Designing an antibody Fv against the phosphocarrier protein HPr

The target, HPr from Bacillota: MQKLTYKVKKMVGIHARPASALAQFARMYQSDIKLYCQNRCANAKRMVEIMELSIHKDEEILFEICGEDECRVVKALQQYCHSYL

The starting Fv: VH: EVQLVESGGGLVQPGGSLRLSCAASGFTFDFDVFHWVRQAPGKGLEWVGWIFLGDGNTNYADSVKGRFTISADTSKNTAYLQMNSLRAEDTAVYYCARATFYDDDEIINGGGLAYWGQGTLVTVSS VL: DIQMTQSPSSLSASVGDRVTITCRASQDDDDELAWYQQKPGKAPKLLIYSLFFLSSGVPSRFSGSGSGTDFTLTISSLQPEDFATYYCQQNYGGTWTFGQGTKVEIK

Backbone model:
Amino acid sequence: MQKLTYKVKKMVGIHARPASALAQFARMYQSDIKLYCQNRCANAKRMVEIMELSIHKDEEILFEICGEDECRVVKALQQYCHSYL
Amino acid sequence: EVQLVESGGGLVQPGGSLRLSCAASGFTFDFDVFHWVRQAPGKGLEWVGWIFLGDGNTNYADSVKGRFTISADTSKNTAYLQMNSLRAEDTAVYYCARATFYDDDEIINGGGLAYWGQGTLVTVSS
Amino acid sequence: DIQMTQSPSSLSASVGDRVTITCRASQDDDDELAWYQQKPGKAPKLLIYSLFFLSSGVPSRFSGSGSGTDFTLTISSLQPEDFATYYCQQNYGGTWTFGQGTKVEIK
């Protein structure tokens, strides 16, 4: 299991378009990816679940990554967060 | 003004090989996803595969796995499709396409293929 | 891979008609579905992505709906420029698949 925490900086909030982009990114990998905000959980590969977390700027999020490619995923997600979140 | 230009199509015999190129311009491509999509004459669209430029991860349609390889050279802003062991059913116009998401002029990979090249024809025939 | 089945394969309609095209996925695709328009000799054009969102420059007469495995493209009032072939497309698990297409013809 790999874990990544990140404080959201570049977006006012994660609405439908950012949620779709994050879900599309997560689907490129085989690992299961869970996204937490304030102890609420979403499957990071599902746009609707991400939107239901209602993530806003300056909130801390946590990814939990489990699978064969989890080390690759955590590296890619770190870059994704710095570029887009 | 993202532009995609395919090249390398032509006539090839069954069992042969061909390499297609997709030259991209307009924006930085080091964190983007390029797709290949083909269309046989008179037929529908068939997704071939994608490459993620950030780490080189790829995926392919079952119909081409083991025969086709997608690669990229980010220094040239170019994606490639290496096609081996070609068959008559691989005859098609090959498009490269790019998924993108717009938010205040920021490009983010999204849920659709917004940019397409004009295609290059591959004919596999004796 | 998820199979996408469009219906009908073709339809005839008049200008001003309400047109619906359906697409069914072989399993749940997380409501991530796109629709494309293609005219002969041209590359496809993205109409709708992520089920509901209109691509830039697409008229509001186009709309997407559906959930689970059943999805619909609606043209509320068909225009002369809308006679084309339409494709649905999904990406579940990192693979992308298109429906076989629906040709919309003038009646």

The site is mostly helical. It includes a stretch from Ala16 to Met28, the adjoining loop residue Tyr29, a second helical stretch from Arg72 to Tyr84, and a patch around Arg46 and Met47. Antibody residues are marked HC (heavy chain) or LC (light chain) and numbered sequentially along each chain; unmarked residues belong to the target. Every structure and outcome here comes from computation, with no assay behind it. Each candidate makes one change to the working design, the best so far.

1. What happens with HC p.Asp55Leu, in CDR-H2? Predicted affinity decreases sharply, and the starting design stays. The aspartate hydrogen-bonds to Tyr29, packs against it, and holds Arg72 through a salt bridge and a backbone hydrogen bond. The leucine candidate cannot be placed reliably on the target, so its contacts are unknown, but losing the charge pair is a likely cause.

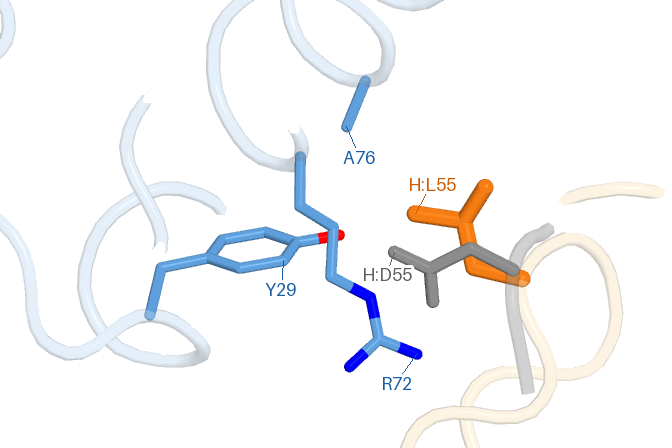
HC p.Asp55Leu overlaid on the earlier pose near Tyr29, Arg72 and Ala76, with the old side chain gray, the new one orange and target residues blue. Dashes in these pictures mark polar contacts in a single prediction; the discussion ignores those that don't recur across predictions.

2. How does HC p.Gly110Asn fare in CDR-H3? Predicted affinity holds level, and the change is left behind. Glycine only grazes Gln24, while asparagine rests against it. There seems to be room for a side chain, though this one finds no hydrogen bond.

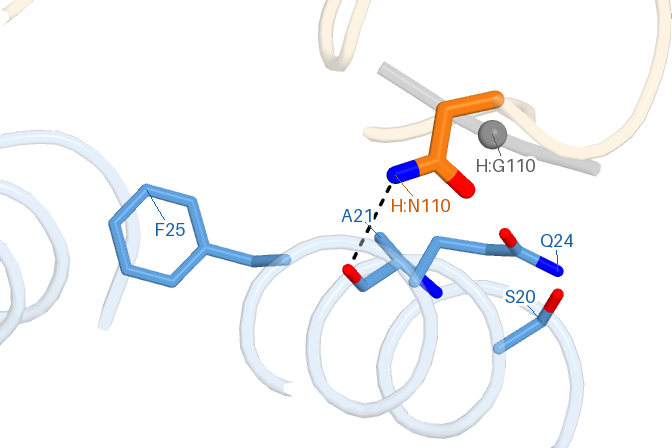
HC p.Gly110Asn beside Ser20, Ala21, Gln24 and Phe25.

3. What does HC p.Phe31Val do in CDR-H1? It is predicted to weaken binding and is dropped. Phenylalanine lies against Phe25, Gln79, Tyr80 and Tyr84, whereas valine reaches only Gln79 and Tyr84. The smaller side chain probably leaves this aromatic patch underfilled.

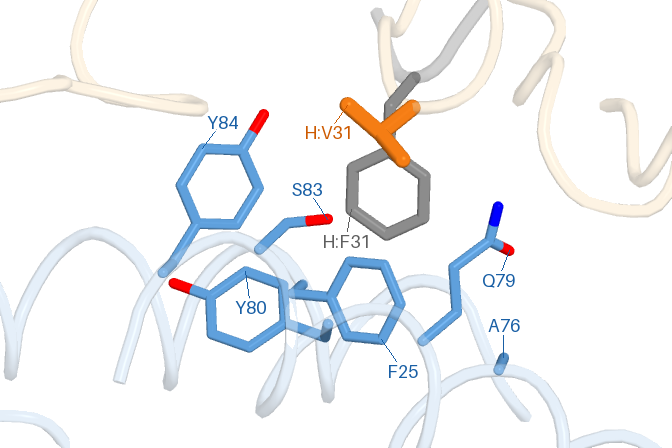
HC p.Phe31Val with Phe25, Gln79, Tyr80 and Tyr84.

4. What follows from HC p.Gly54Leu, in CDR-H2? Predicted affinity increases, and this becomes the working design. Glycine makes no lasting contact, but leucine packs on Ala76, plausibly covering an open nonpolar spot. The pose also shifts: HC Phe52 meets Tyr29, HC Phe101 meets Ala21 and HC Asn57 hydrogen-bonds to Arg72, while LC Asp30 loses Arg27 and LC Glu32 loses Ser20. The benefit may therefore extend beyond the leucine's own contact.

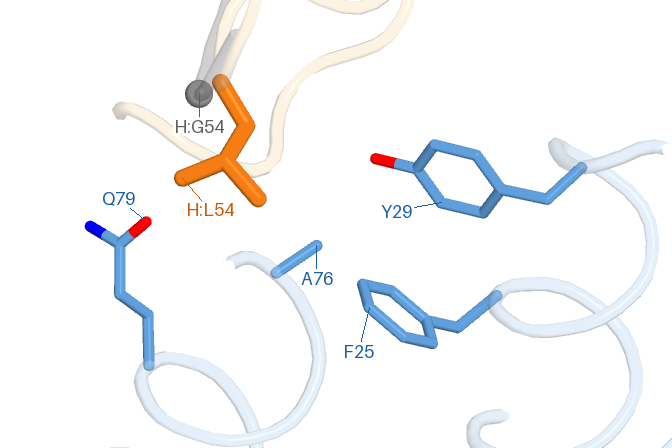
HC p.Gly54Leu near Phe25, Tyr29, Ala76 and Gln79.

5. How does binding respond to LC p.Asn91Glu, in CDR-L3? It is predicted to weaken, so asparagine stays. Glutamate keeps the backbone hydrogen bond to Arg27 and adds packing and a salt bridge there, but gives up the hydrogen bond to Gln24. HC Phe101 also leaves Gln24, and HC Tyr102 leaves Ala21 and Tyr80. The new charge pair apparently cannot offset these losses.

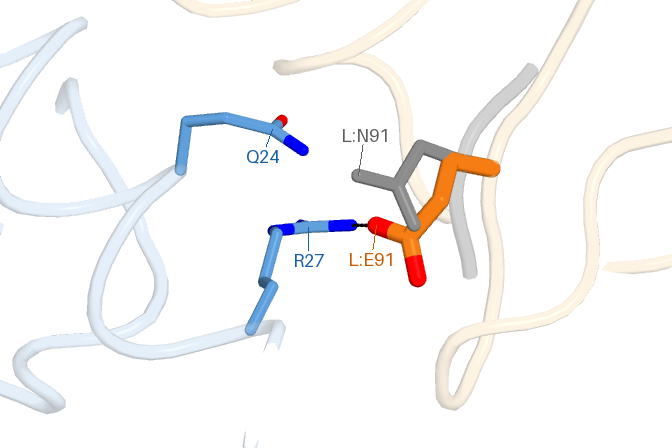
LC p.Asn91Glu with Gln24 and Arg27.

6. And LC p.Asn91Asp, at the same position? Predicted affinity is essentially unchanged, and the candidate is set aside. Aspartate also keeps the backbone bond to Arg27 and loses the bond to Gln24, so that loss alone is unlikely to explain the glutamate result. HC Tyr102 again loses its packing, but HC Phe101 gains Tyr84 and LC Asp29 pairs with Arg46. An acid of asparagine's size may simply fit more easily.

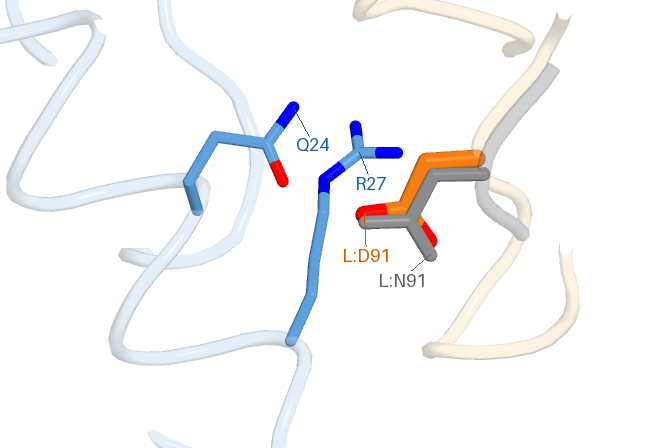
LC p.Asn91Asp with Gln24 and Arg27.

7. What comes of LC p.Asp31Trp, in CDR-L1? Predicted affinity decreases, and the aspartate is retained. It forms a salt bridge with Arg27, packs on Arg46 and Met47, and hydrogen-bonds to the backbone of Met47 and Val48. Tryptophan offers only packing, on Met47, Val48 and Met51. Although LC Asp30 takes over some contacts, LC Asp29 loses Arg27, suggesting that bulk is a poor substitute for charge here.

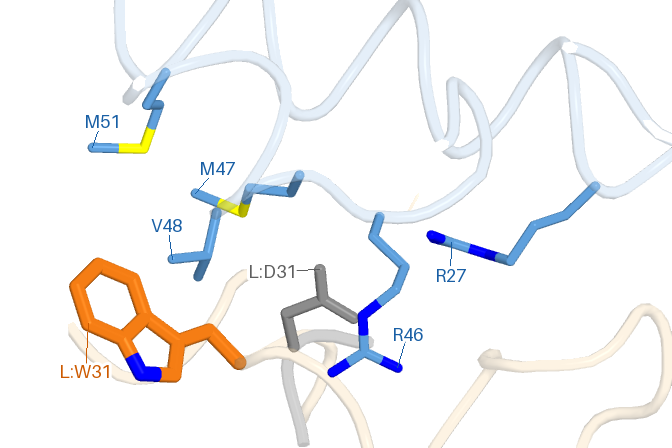
LC p.Asp31Trp among Arg27, Arg46, Met47, Val48 and Met51.

8. What is the effect of LC p.Gly94Arg, in CDR-L3? Predicted binding stays about the same, and glycine remains. Its backbone hydrogen bond to the Arg27 backbone gives way to an arginine that bonds to the Met28 backbone and lies along Met28, Tyr29 and Gln30. LC Asp30 also regains Arg27. The exchange looks roughly even.

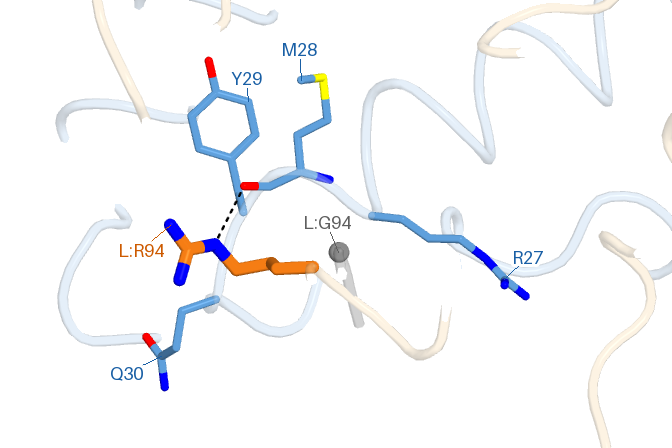
LC p.Gly94Arg beside Arg27, Met28, Tyr29 and Gln30.

9. How does HC p.Leu54Phe compare? Predicted affinity barely moves, so leucine is kept. The ring extends the contact from Ala76 to Lys75 and Gln79. Elsewhere some contacts form, but HC Asn57 loses its hydrogen bond to Arg72, and LC Asp29 and LC Asp31 lose their salt bridges to Arg27. Covering Ala76, which both side chains do, may be what counts.

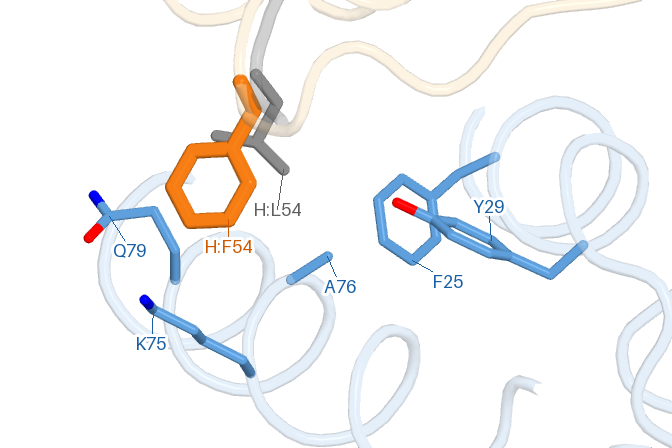
HC p.Leu54Phe near Lys75, Ala76 and Gln79.

10. Where does HC p.Phe52Trp, in CDR-H2, lead? To weaker predicted binding, so it is not adopted. Both rings pack on Phe25, Met28 and Tyr29, and tryptophan adds a hydrogen bond to Tyr29. However, the HC Asn57 bond to Arg72 and the HC Tyr102 packing disappear. The larger ring may push its neighbors out of place.

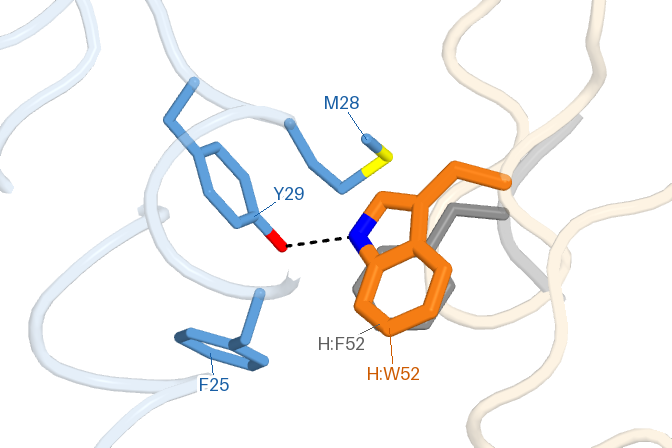
HC p.Phe52Trp against Phe25, Met28 and Tyr29.

11. What happens with HC p.Thr100Leu, in CDR-H3? The change is predicted to strengthen binding and joins the working design. Neither residue keeps contact with the target. HC Asn109, though, gains a backbone hydrogen bond to Ser20 and replaces HC Phe101 against Ala21 and Gln24, while HC Asn57 loses its bond to Arg72. The effect is presumably indirect, through the shape of the loop.

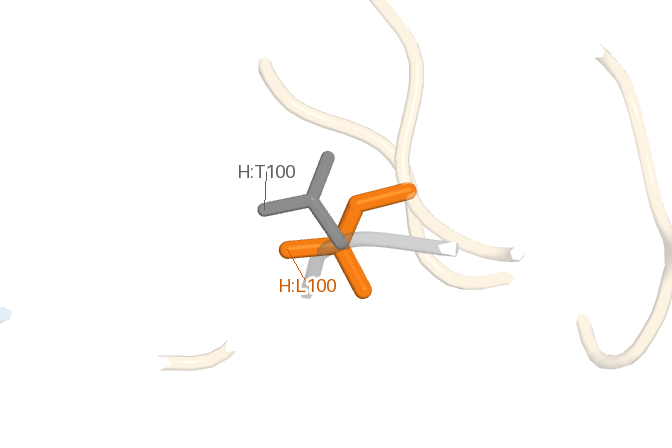
HC p.Thr100Leu, with no target residue near enough to draw.

12. How does LC p.Ser50Tyr fare in CDR-L2? Predicted affinity falls, and serine stays. Its hydrogen bond to Ser20 is traded for tyrosine packing on Met47, and LC Asp31 loses its hold on Arg27, Arg46 and the Met47 backbone. The ring probably crowds that aspartate.

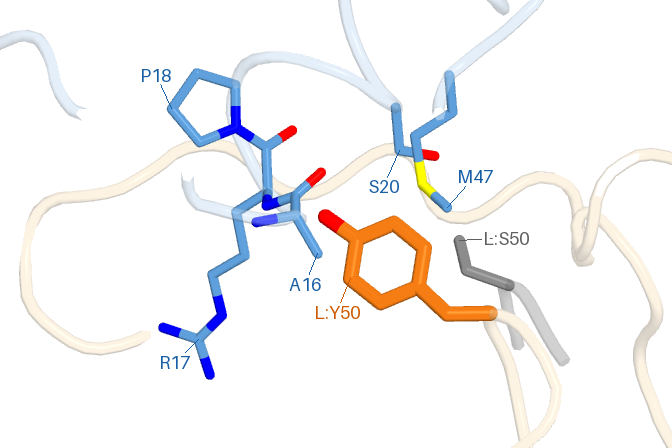
LC p.Ser50Tyr with Ala16, Arg17, Ser20 and Met47.

13. What does HC p.Asp103Pro do in CDR-H3? It leaves predicted affinity much as it was and is not carried forward. Aspartate forms a salt bridge with Arg17, which proline hardly reaches, and HC Ile108 and HC Asn109 also shed contacts. This salt bridge seems dispensable, though the contacts do not show why the losses cost so little.

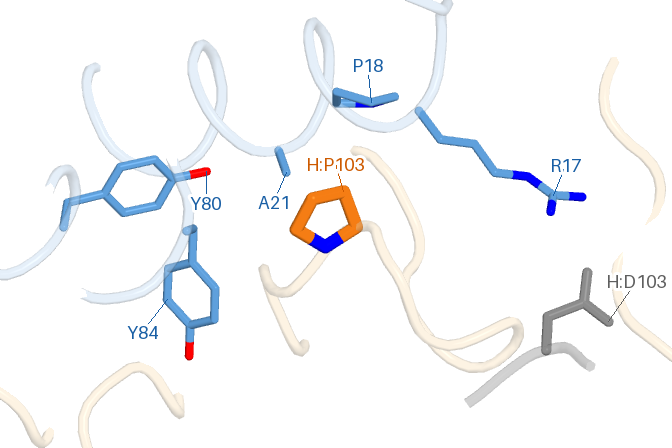
HC p.Asp103Pro near Arg17, Pro18 and Tyr84, with the earlier binder overlaid on the new pose.

14. What about LC p.Gly94Ser? It is predicted to weaken binding and is discarded. Glycine now only brushes Arg27, and serine makes no stable contact. HC Asn109 loses Ser20, Ala21 and Gln24, although other contacts appear. Arginine was tolerated here in an earlier working design, so size alone is an unlikely cause, and the local contacts leave the result unexplained.

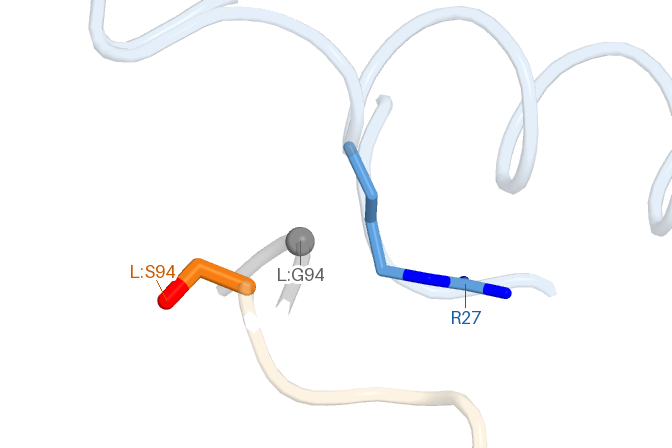
LC p.Gly94Ser beside Arg27.

15. What follows from HC p.Asp55Phe? Predicted affinity drops steeply, and aspartate keeps its place. Phenylalanine packs on Tyr29, Arg72 and Ala76, but the salt bridge and hydrogen bonds are gone, and HC Asn57 slips off Arg72. Together with the leucine candidate, this suggests that nonpolar packing cannot replace the acid.

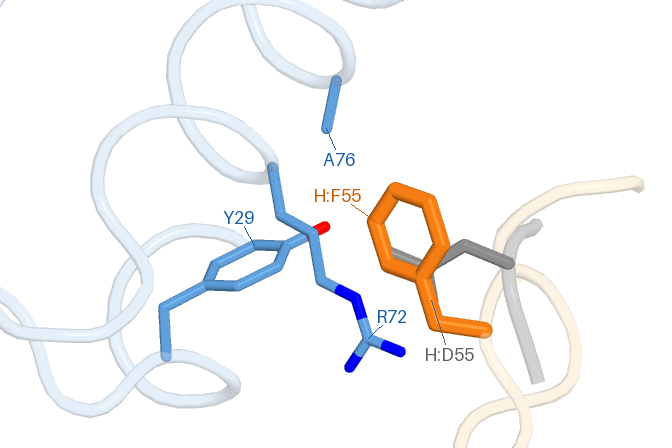
HC p.Asp55Phe with Tyr29, Arg72 and Ala76.

16. How does binding respond to HC p.Val33Leu, in CDR-H1? It is predicted to weaken greatly, so valine stays. Both residues pack on Met28, yet farther away LC Asp31 loses Arg27 and Arg46, while LC Glu32 picks up Arg27. The contacts do not explain so large a drop. Leucine may fit poorly where HC Trp50 and HC Phe52 also surround Met28.

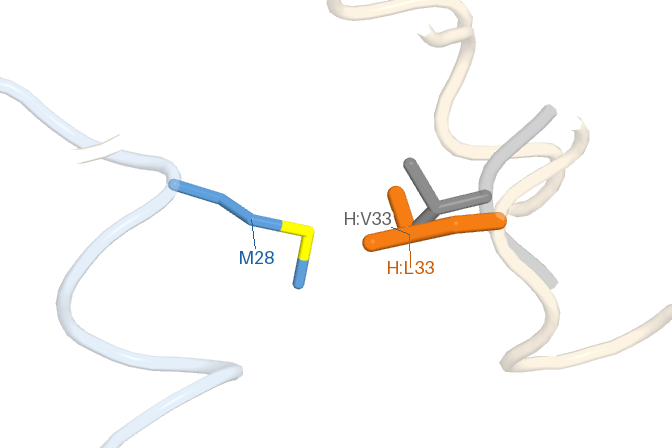
HC p.Val33Leu against Met28.

17. What comes of HC p.Gly111Asp, in CDR-H3? Predicted affinity increases, and the change is kept. Aspartate packs on Gln24, which glycine scarcely meets. HC Glu106 gains a salt bridge to Lys10, HC Tyr102 a backbone hydrogen bond to Arg17, and HC Phe31 contact with Ser83, while HC Asn109 lets go. Since similar packing from HC position 110 made no difference, loop rearrangement may matter more than the Gln24 contact.

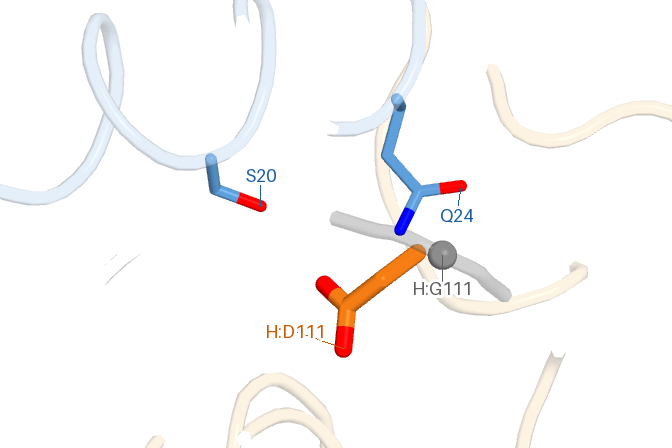
HC p.Gly111Asp near Ser20 and Gln24.

The best design overall combines HC p.Gly54Leu, p.Thr100Leu and p.Gly111Asp. It has a confidently modelled interface and is predicted to bind much more strongly than the starting Fv.

Its sequence: VH: EVQLVESGGGLVQPGGSLRLSCAASGFTFDFDVFHWVRQAPGKGLEWVGWIFLLDGNTNYADSVKGRFTISADTSKNTAYLQMNSLRAEDTAVYYCARALFYDDDEIINGDGLAYWGQGTLVTVSS VL: DIQMTQSPSSLSASVGDRVTITCRASQDDDDELAWYQQKPGKAPKLLIYSLFFLSSGVPSRFSGSGSGTDFTLTISSLQPEDFATYYCQQNYGGTWTFGQGTKVEIK

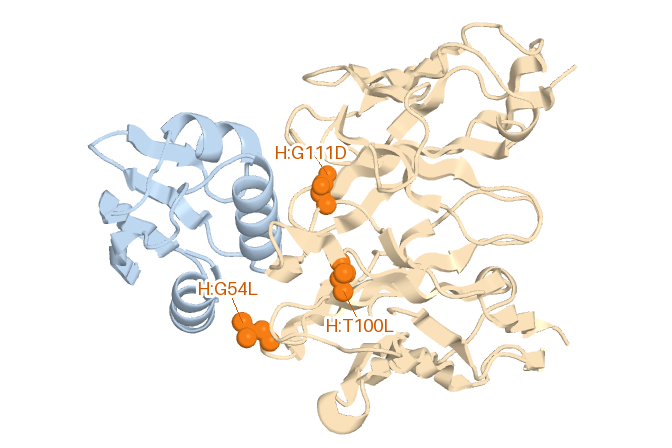
The final complex, with the target pale blue, the binder pale orange and side chains that differ from the start as orange spheres.

What does this target want from a binder? The predictions favor a closely fitted nonpolar patch with acids alongside. HC Phe31 covers Phe25, Tyr80 and Tyr84; HC Val33, HC Trp50 and HC Phe52 gather around Met28; and leucine at HC 54 covers Ala76, with phenylalanine doing about as well. Aspartate is preferred at HC 55, facing Tyr29 and Arg72, and at LC 31, facing Arg27 and the Met47 backbone. Compact polar residues suit LC 50 and LC 91, while HC Leu100 and HC Asp111 appear to help by arranging CDR-H3.

The predictions argue against replacing HC Asp55 or LC Asp31 with hydrophobic residues, shrinking HC Phe31, enlarging HC Val33, HC Phe52 or LC Ser50, and placing glutamate at LC 91 or serine at LC 94. They favor a new contact only when the rest of the interface does not pay too much for it.